User: The target is a bacterial tRNA-specific adenosine deaminase. Its site mixes aliphatic and aromatic side chains with basic residues and exposed backbone, so a binder must cover greasy surface without leaving polar groups stranded. How does a 63-residue minibinder cope?

Target: MTKWDTRFLGLAAYISAWSKDPSSQVGAVITDGNRIISLGYNGFAAGVEDKQERLGDRDCKLNLTIHAEENAMIFAKRDLTGCTVYVTHPPCPRCASKLIQEEVGRIVYIAPSGDFLSRWADDLKLSSEMYREAGVEVTSYAMEEINHDNAQITIAPGGFFKKVMNLFLHSDD

Starting binder: SSNMTPEERQEELDRMMALINQLKTILSELKNKGKKSKMDKQLIELLQDEIKEAEGAYARLAQ

The predicted pose of the binder on its target:
């Protein structure tokens, strides 16, 4: 684990708090070497209103929501060959396919645990198989590894640590 | 020398400025927190360095 991985995952976790999604807040950072080239968080497209009837309707919300890594890919506006993508959650198979098509060199995420892992295990396995076939390097860190490296994390207003833990613990509030 | 058309150069400048502004927003939020974690301090240092590098790159491309 490098200091850069910890820093960029920490940044991704920080920006995930900007998401207005009531259930899942996800953040992403794309780098070229040690240079940040793009940021993203999950949400509706820019200019689309975050109406409560949309956010509160699960089917509507899921249909309108762009994933953090998708937003980061879109906002990059450049060739992503060989770049590294840091994302707070493992990409779903559709996003994994897009990252592979962009020719990213490396994907780094916080390893899921508990109920999230058991619910999405098949999807995660499928994404991992695709990364292996495409030659994409994958690195994952347990949440404890990130917290250990940041041992004195203090919860601030909108606190990145509290929001990240809520994403893993439950989605109904 | 540049491989960019004037339009491509302006698009890249616009993208760089948008990124710089996002990084500055994050930096401002972190600096305005009351109590800062170790990670907050590391992110402040990271963002200060990244903004400086990005502004330098912007200035060089804009010439």
């Amino acid at each position: 684990m490098t200091k850069w991985d910890t820093r960029f995952l920490g940044l991704a976790a920080y920006i995930s708090a900007w998401s207005k999604d009531p259930s899942s807040q996800v953040g992403a950072v794309i780098t070229d070497g040690n240079r940040i080239i793009s940021l993203g968080y999950n949400g509706f497209a820019a200019g689309v209103e975050d109406k409560q009837e949309r956010l509160g309707d699960r089917d509507c919300k899921l249909n309108l929501t762009i994933h953090a890594e998708e937003n980061a890919m879109i906002f990059a506006k450049r060739d992503l060959t060989g770049c590294t993508v840091y994302v707070t959650h493992p990409p779903c198979p559709r996003c994994a396919s897009k990252l592979i098509q962009e020719e990213v060199g490396r994907i780094v995420y916080i390893a899921p645990s508990g109920d999230f892992l058991s619910r999405w295990a098949d999807d995660l396995k499928l994404s991992s198989e695709m990364y292996r076939e495409a030659g994409v390097e994958v690195t994952s860190y347990a949440m404890e590894e990130i917290n250990h490296d940041n041992a004195q994390i203090t919860i601030a207003p909108g606190g990145f640590f509290k929001k990240v833990m809520n994403l893993f613990l439950h989605s109904d509030d | 020398s540049s491989n960019m058309t004037p339009e491509e150069r302006q698009e890249e400048l616009d993208r760089m400025m948008a990124l710089i502004n996002q990084l500055k927003t994050i930096l401002s939020e972190l600096k305005n927190k009351g109590k800062k974690s170790k990670m907050d301090k590391q992110l402040i240092e990271l963002l200060q360095d990244e903004i400086k590098e990005a502004e330098g790159a912007y200035a060089r491309l804009a010439q």

Expert: It lays two helices across the site. All structures and changes in binding here are computed predictions, unconfirmed by measurement. Each candidate is compared with the parent, meaning the best design so far, and substitutions are always in the binder.

User: Is L19->Y predicted to enhance affinity, reduce it, or be neutral?

Expert: To reduce it sharply. In the first helix, L19 rests against target strand residues I36, I37 and L39. With tyrosine, the binder cannot be placed reliably. A larger ring ending in a hydroxyl probably suits this aliphatic patch poorly.

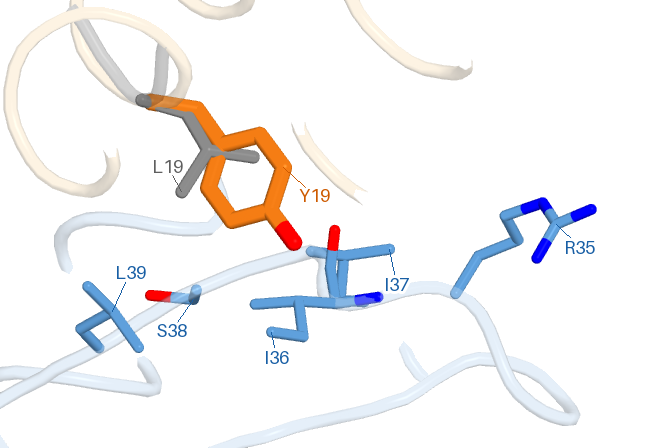
L19->Y overlaid on the parent's pose, with the old side chain gray, the new one orange, and target residues including I36, I37 and L39 blue. Throughout, dashed lines are the polar contacts of just the one model drawn; some don't hold up in repeat predictions, and the text doesn't count them.

User: After L23->Y, how well is the binder expected to bind?

Expert: Far less well, by prediction. L23, one turn along, only grazes target I36 and L39, and the candidate has no dependable bound structure. Light contact need not mean room for a rigid ring.

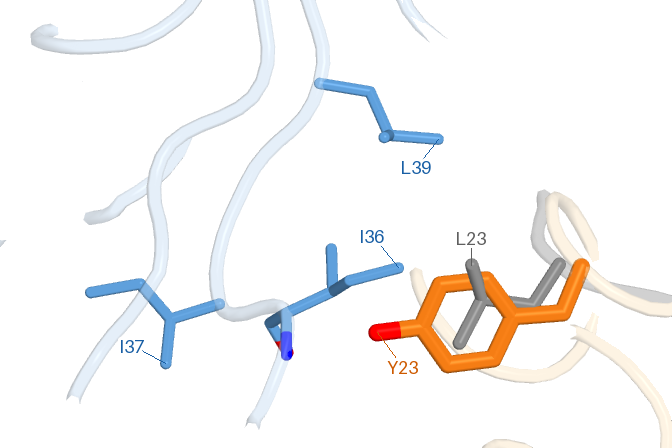
L23->Y beside target I36, I37 and L39.

User: With R15->Y + I26->M + M39->Y, would predicted binding get stronger?

Expert: No, it is predicted to weaken greatly. Binder R15 hydrogen-bonds to the backbone of target I37 and A76. Binder I26 nestles among target L11, Y14, I15 and W18, while M39, in the second helix, meets target G10 and N150. The new arrangement is uncertain, and no single substitution can be blamed.

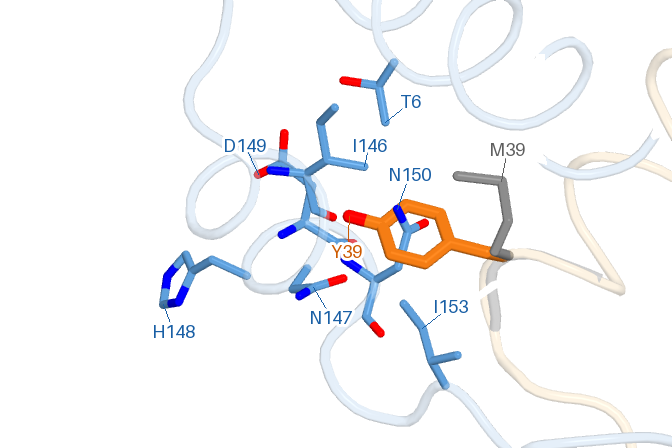
M39->Y overlaid on the parent's pose, near target T6, N150 and I153.

User: How would you classify K35->A?

Expert: As strongly affinity-reducing in the predictions. K35 lies in a binder loop with no persistent target contact, yet the alanine candidate finds no clear placement. The contacts do not explain this result.

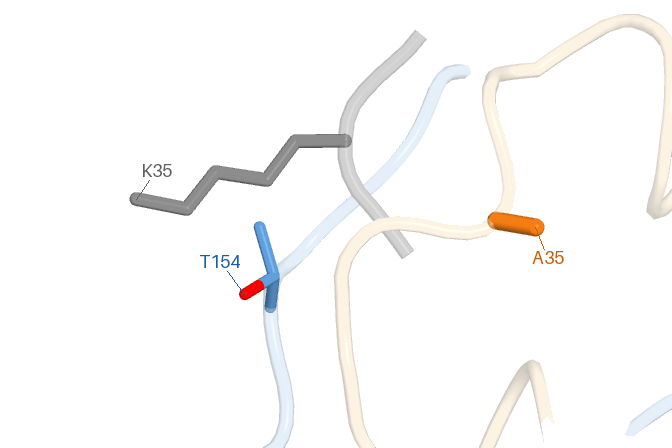
K35->A overlaid on the parent's pose, near target T154.

User: How does the binder fare after E29->V?

Expert: It is expected to bind much less well. E29, in the first helix, hydrogen-bonds to target Y14 and W18 and lies against the latter's ring. Valine's side chain cannot accept those bonds and is less comfortable in a helix, either of which may explain why no convincing complex emerges.

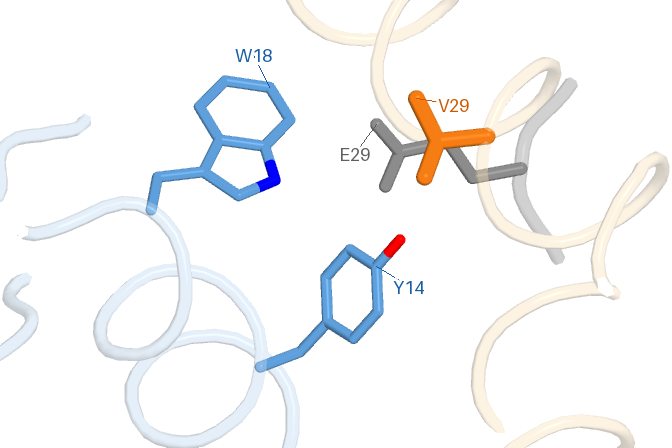
E29->V beside target Y14 and W18.

User: Would L19->W strengthen modelled binding?

Expert: No, modelled binding weakens greatly, with no trustworthy arrangement to replace leucine's contacts with target I36, I37 and L39. Both tyrosine and tryptophan fare badly here, suggesting that bulk or shape matters more than the hydroxyl.

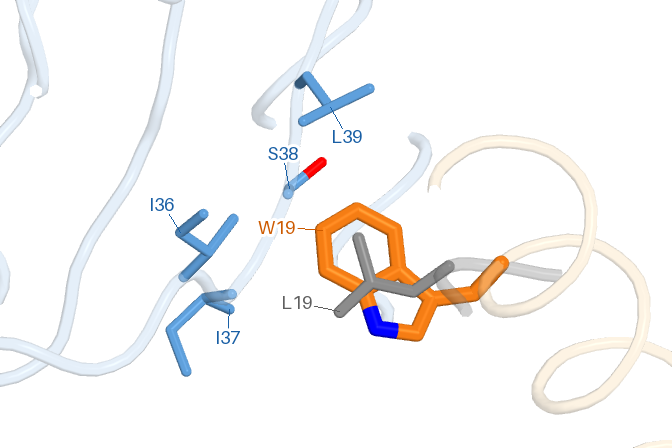
L19->W beside target I36, I37, S38 and L39.

User: Which class does L47->F fall into?

Expert: Affinity-reducing, by a large predicted margin. L47, in the second helix, just brushes target L11. Phenylalanine keeps the position hydrophobic but leaves the binding mode unresolved, perhaps because its ring crowds the target or the binder's own helices.

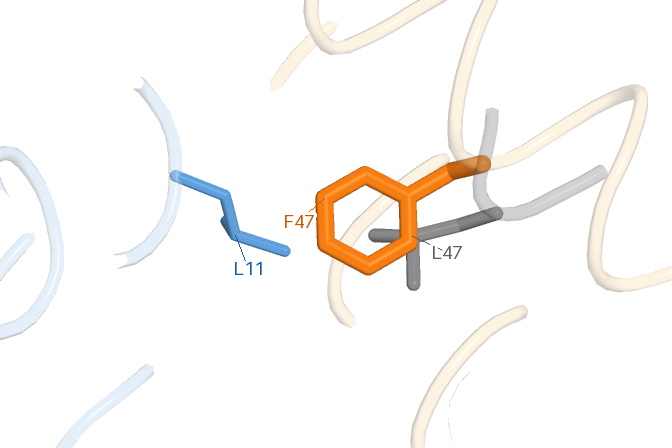
L47->F beside target L11.

User: What binding should I expect after L43->A?

Expert: Much weaker predicted binding. L43, in the second helix, covers target G10 and L11. Glycine has no side chain, leaving space on the target helix for leucine to reach into. Alanine is probably too short to fill it, and the candidate lacks a well-defined position.

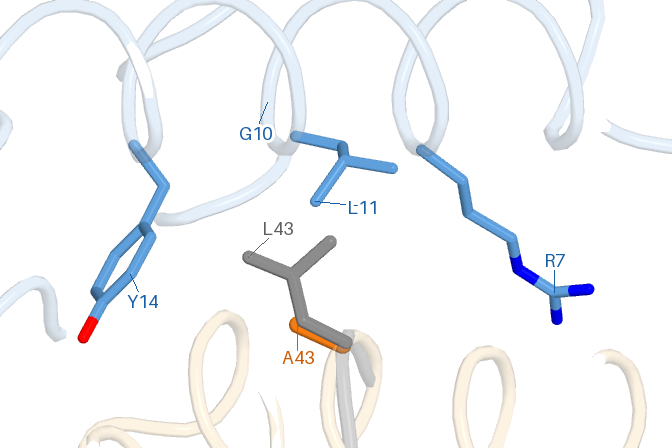
L43->A overlaid on the parent's pose, near target R7, G10, L11 and Y14.

User: If the binder carried L46->S, would it be expected to hold more tightly?

Expert: No, it is expected to hold far more loosely. Binder L46 lies against W4, R7 and F8 on the same target helix. Small, polar serine likely gives up that nonpolar cover, though the complex is too uncertain to show new contacts.

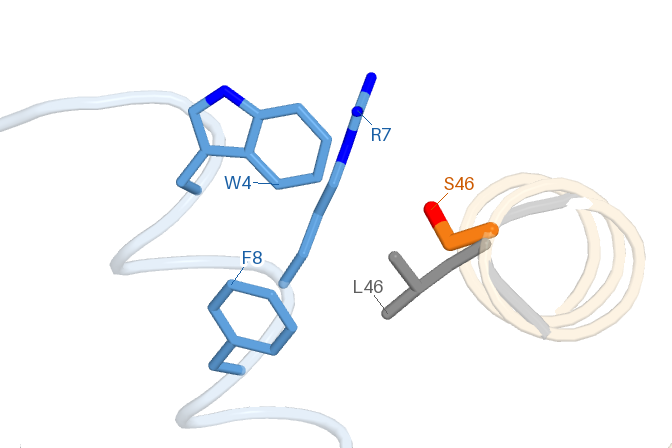
L46->S overlaid on the parent's pose, near target W4, R7 and F8.

User: Classify the predicted effect of L43->F.

Expert: Strongly affinity-reducing, as computed, with no reliable docking. Taken with the alanine candidate, this suggests that the space over target G10 and L11 selects for size: a methyl group is too little and a phenyl ring too much.

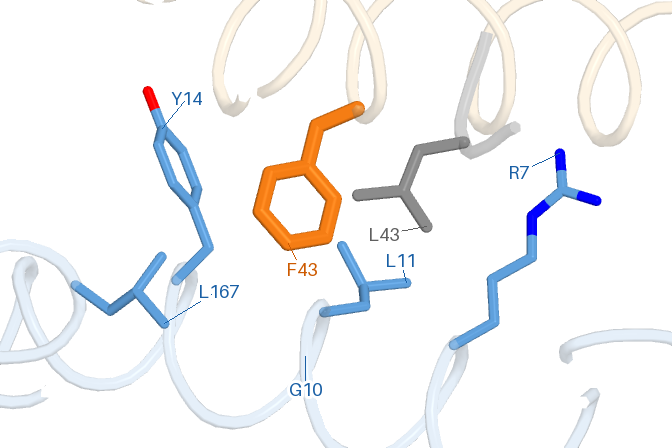
L43->F near target R7, G10, L11 and Y14.

User: After E53->Y, how well does the modelled binder bind?

Expert: Far better, by prediction, and this candidate becomes the parent. E53, in the second helix, touches target R35 without forming a salt bridge, and tyrosine keeps that partner. An aromatic face may suit arginine through broader packing or a cation-pi interaction. The gain comes even though binder R15 loses its backbone hydrogen bonds to target I37 and A76, and binder L19 loses contact with target L39.

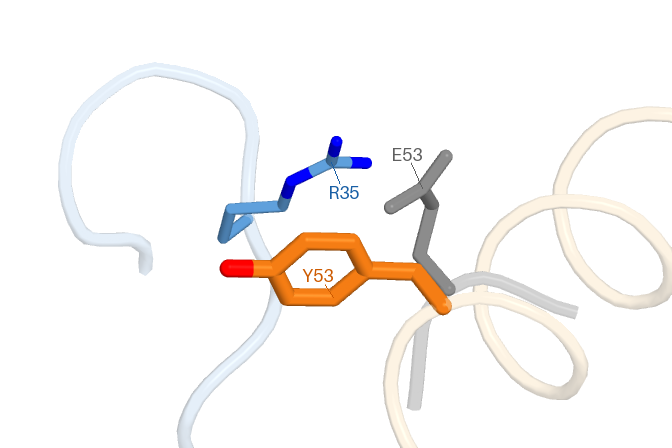
E53->Y beside target R35.

User: Would R15->E + T25->I + Q42->Y raise predicted affinity?

Expert: No, predicted affinity falls steeply. In this parent, R15 lies against target K77 and R78, T25 touches target W18, and Q42 has no regular partner. The candidate's contacts cannot be read with confidence. Glutamate near basic residues looks attractive, but its effect cannot be separated from the other substitutions.

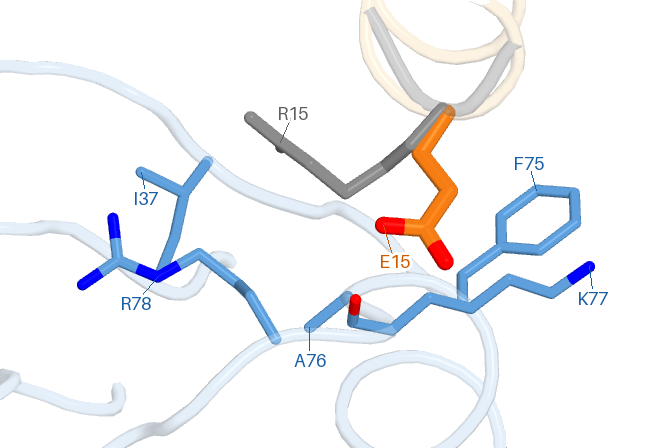
R15->E overlaid on the parent's pose, near target A76, K77 and R78.

User: Is E50->F enhancing, reducing or neutral?

Expert: It greatly reduces computed affinity. E50, in the second helix, forms a salt bridge with target R35, hydrogen-bonds to the backbone of target I36, and rests against both. Phenylalanine can make neither polar interaction and gives no settled complex. It may leave a backbone donor covered but unpaired.

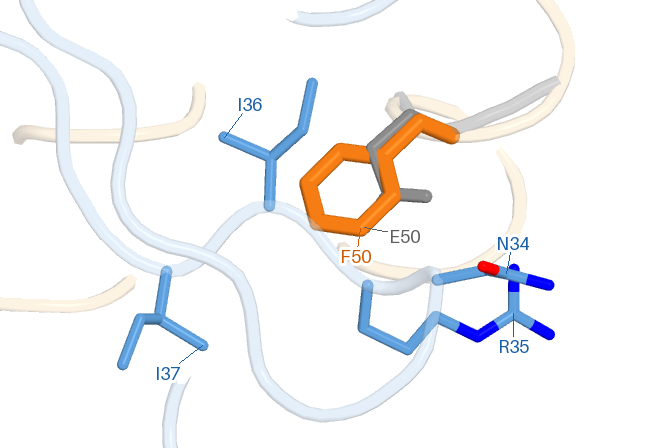
E50->F overlaid on the parent's pose, near target N34, R35, I36 and I37.

User: How does the binder do after S37->T + L43->V + E50->D?

Expert: It is predicted to bind less well. Binder loop residue 37 trades a glancing contact with target T154 for one with N150. V43 keeps target G10 and L11 but loses Y14, which leucine reaches in this parent. D50 keeps the backbone bond to target I36 but loses R35. Meanwhile, binder D49 picks up a salt bridge to R35, and binder L46 reaches I36. Shorter side chains at 43 and 50 may be the cost, but neither is tested alone.

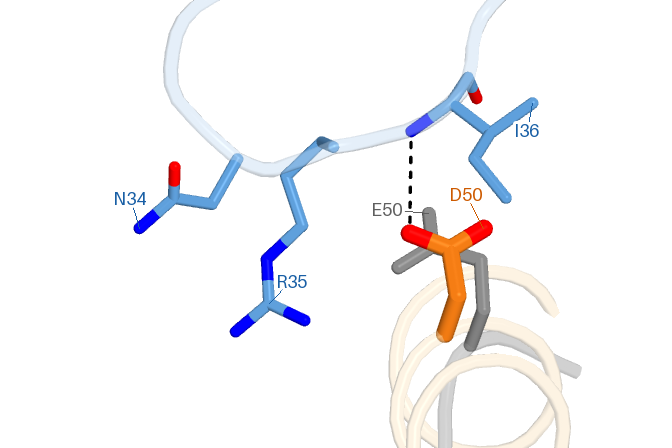
E50->D beside target N34, R35 and I36.

User: If the binder carried E29->Q, would computed binding improve?

Expert: No, computed binding drops sharply. Glutamine loses the hydrogen bonds to target Y14 and W18 and merely skims W18, although binder L19 regains target L39. Since both valine and the similarly sized glutamine fare badly, the carboxylate probably matters, as an acceptor for the tyrosine hydroxyl and indole NH.

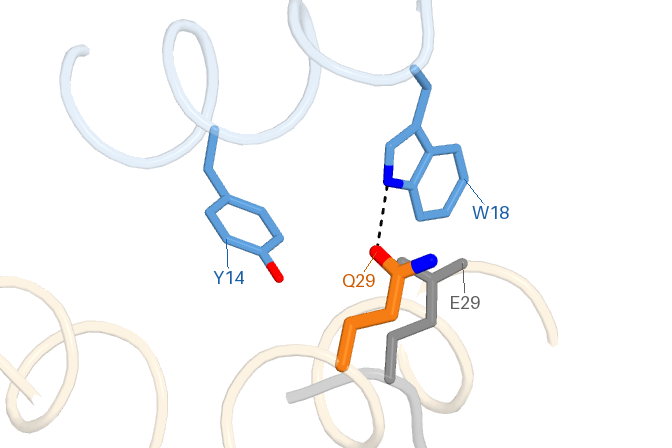
E29->Q beside target Y14 and W18.

User: How do you classify Q22->M + L23->M + K31->Q?

Expert: As affinity-enhancing in the predictions, so all three first-helix substitutions pass into the parent. Binder Q22 touches target L39 and F75, whereas M22 touches W18 and L39. M23 keeps leucine's contact with target I36, and position 31 has no lasting target contact either way. Binder M39 also gains target T6. Flexible, nonpolar methionine may mould to this greasy surface, but the credit belongs to the set.

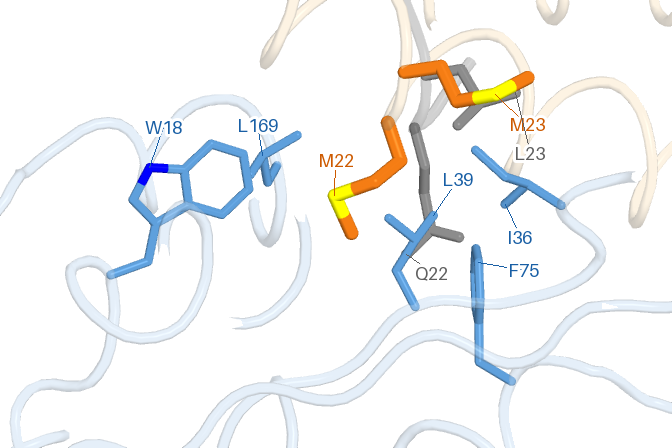
Q22->M + L23->M near target W18, I36, L39 and F75.

User: After E50->Q, how well should it bind?

Expert: About as well as before, by prediction, and the parent keeps E50. Glutamine loses the salt bridge to target R35, retains the backbone bond to I36 and adds one to N34. Elsewhere, binder L19 gains target L39 and F75, and binder L46 gains target W4, while binder M22 and M39 lose target W18 and T6 respectively. Reaching the backbone with a polar group seems to matter more here than charge.

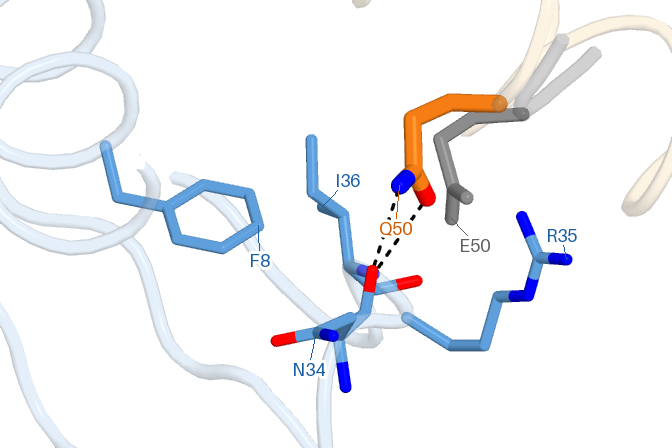
E50->Q near target F8, N34, R35 and I36.

User: Would Q42->I make predicted binding stronger?

Expert: Yes, it is predicted to strengthen, and the substitution is carried forward. Q42, in the second helix, scarcely reaches target N150, whereas isoleucine lies against target R7, plausibly using the nonpolar part of arginine's side chain. Binder K38 now touches target N150 and hydrogen-bonds to its backbone, while binder M39 loses T6 and N150. Some of the benefit may come from that rearrangement.

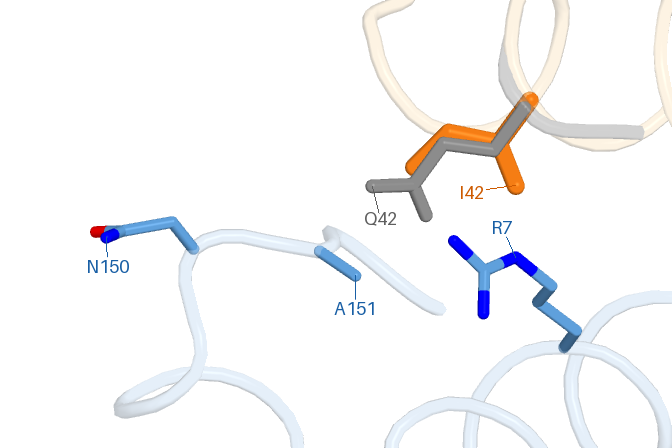
Q42->I near target R7, N150 and A151.

User: What is the classification for R15->W?

Expert: Strongly affinity-reducing, as modelled. The parent's R15 rests against target K77, and with tryptophan the binder has no credible placement. A bulky indole may fit beside this polar loop less easily than flexible arginine, though that contact alone hardly explains so large a loss.

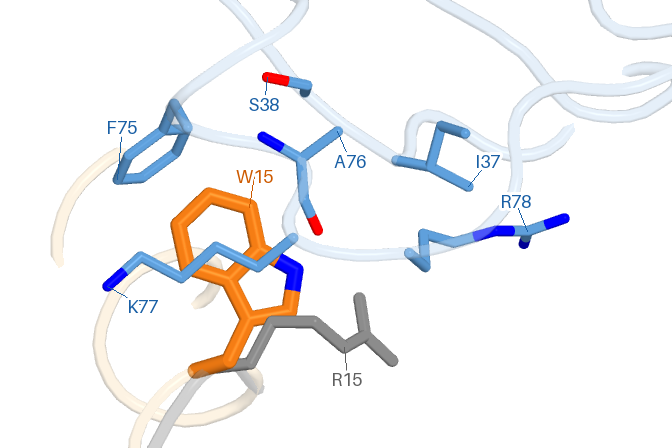
R15->W overlaid on the parent's pose, near target F75, A76, K77 and R78.

User: Which design comes out best overall?

Expert: The one carrying Q22->M + L23->M + K31->Q + Q42->I + E53->Y. It is predicted to bind far better than the start, with a confidently modelled interface.

Final binder: SSNMTPEERQEELDRMMALINMMKTILSELQNKGKKSKMDKILIELLQDEIKYAEGAYARLAQ

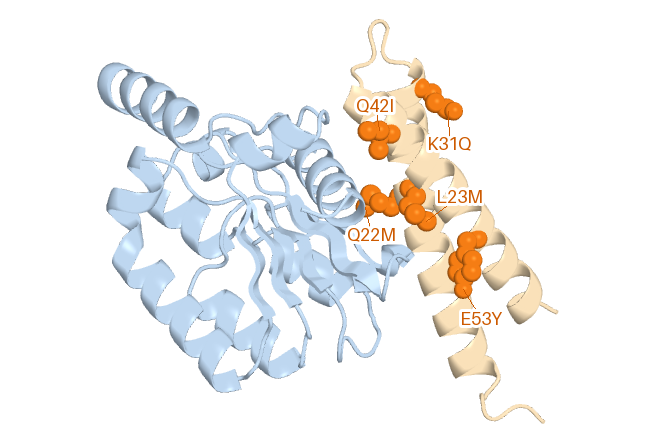
The final complex, with the target pale blue, the binder pale orange, and side chains that differ from the start as orange spheres.

User: What does this target want from a binder?

Expert: The predictions favor medium-sized aliphatic side chains through the middle of the interface. Binder L19 and M23 cover the target strand around I36, while binder I26, L43, L46 and L47 cover the target helix from F8 to W18. Binder M22 ends up against target W18 and F75, although its value is known only as part of a set.

Around that core, they favor tyrosine at binder position 53 against target R35, and isoleucine at 42 against target R7. Position 29 does best with glutamate, pairing with target Y14 and W18. Position 50 accepts glutamate or glutamine, each reaching the backbone of target I36.

They disfavor the aromatic replacements tried at binder positions 15, 19, 23, 43, 47 and 50, small side chains at 43 and 46, and loss of the carboxylate at 29. They also favor keeping binder K35 over alanine, for reasons the contacts do not reveal.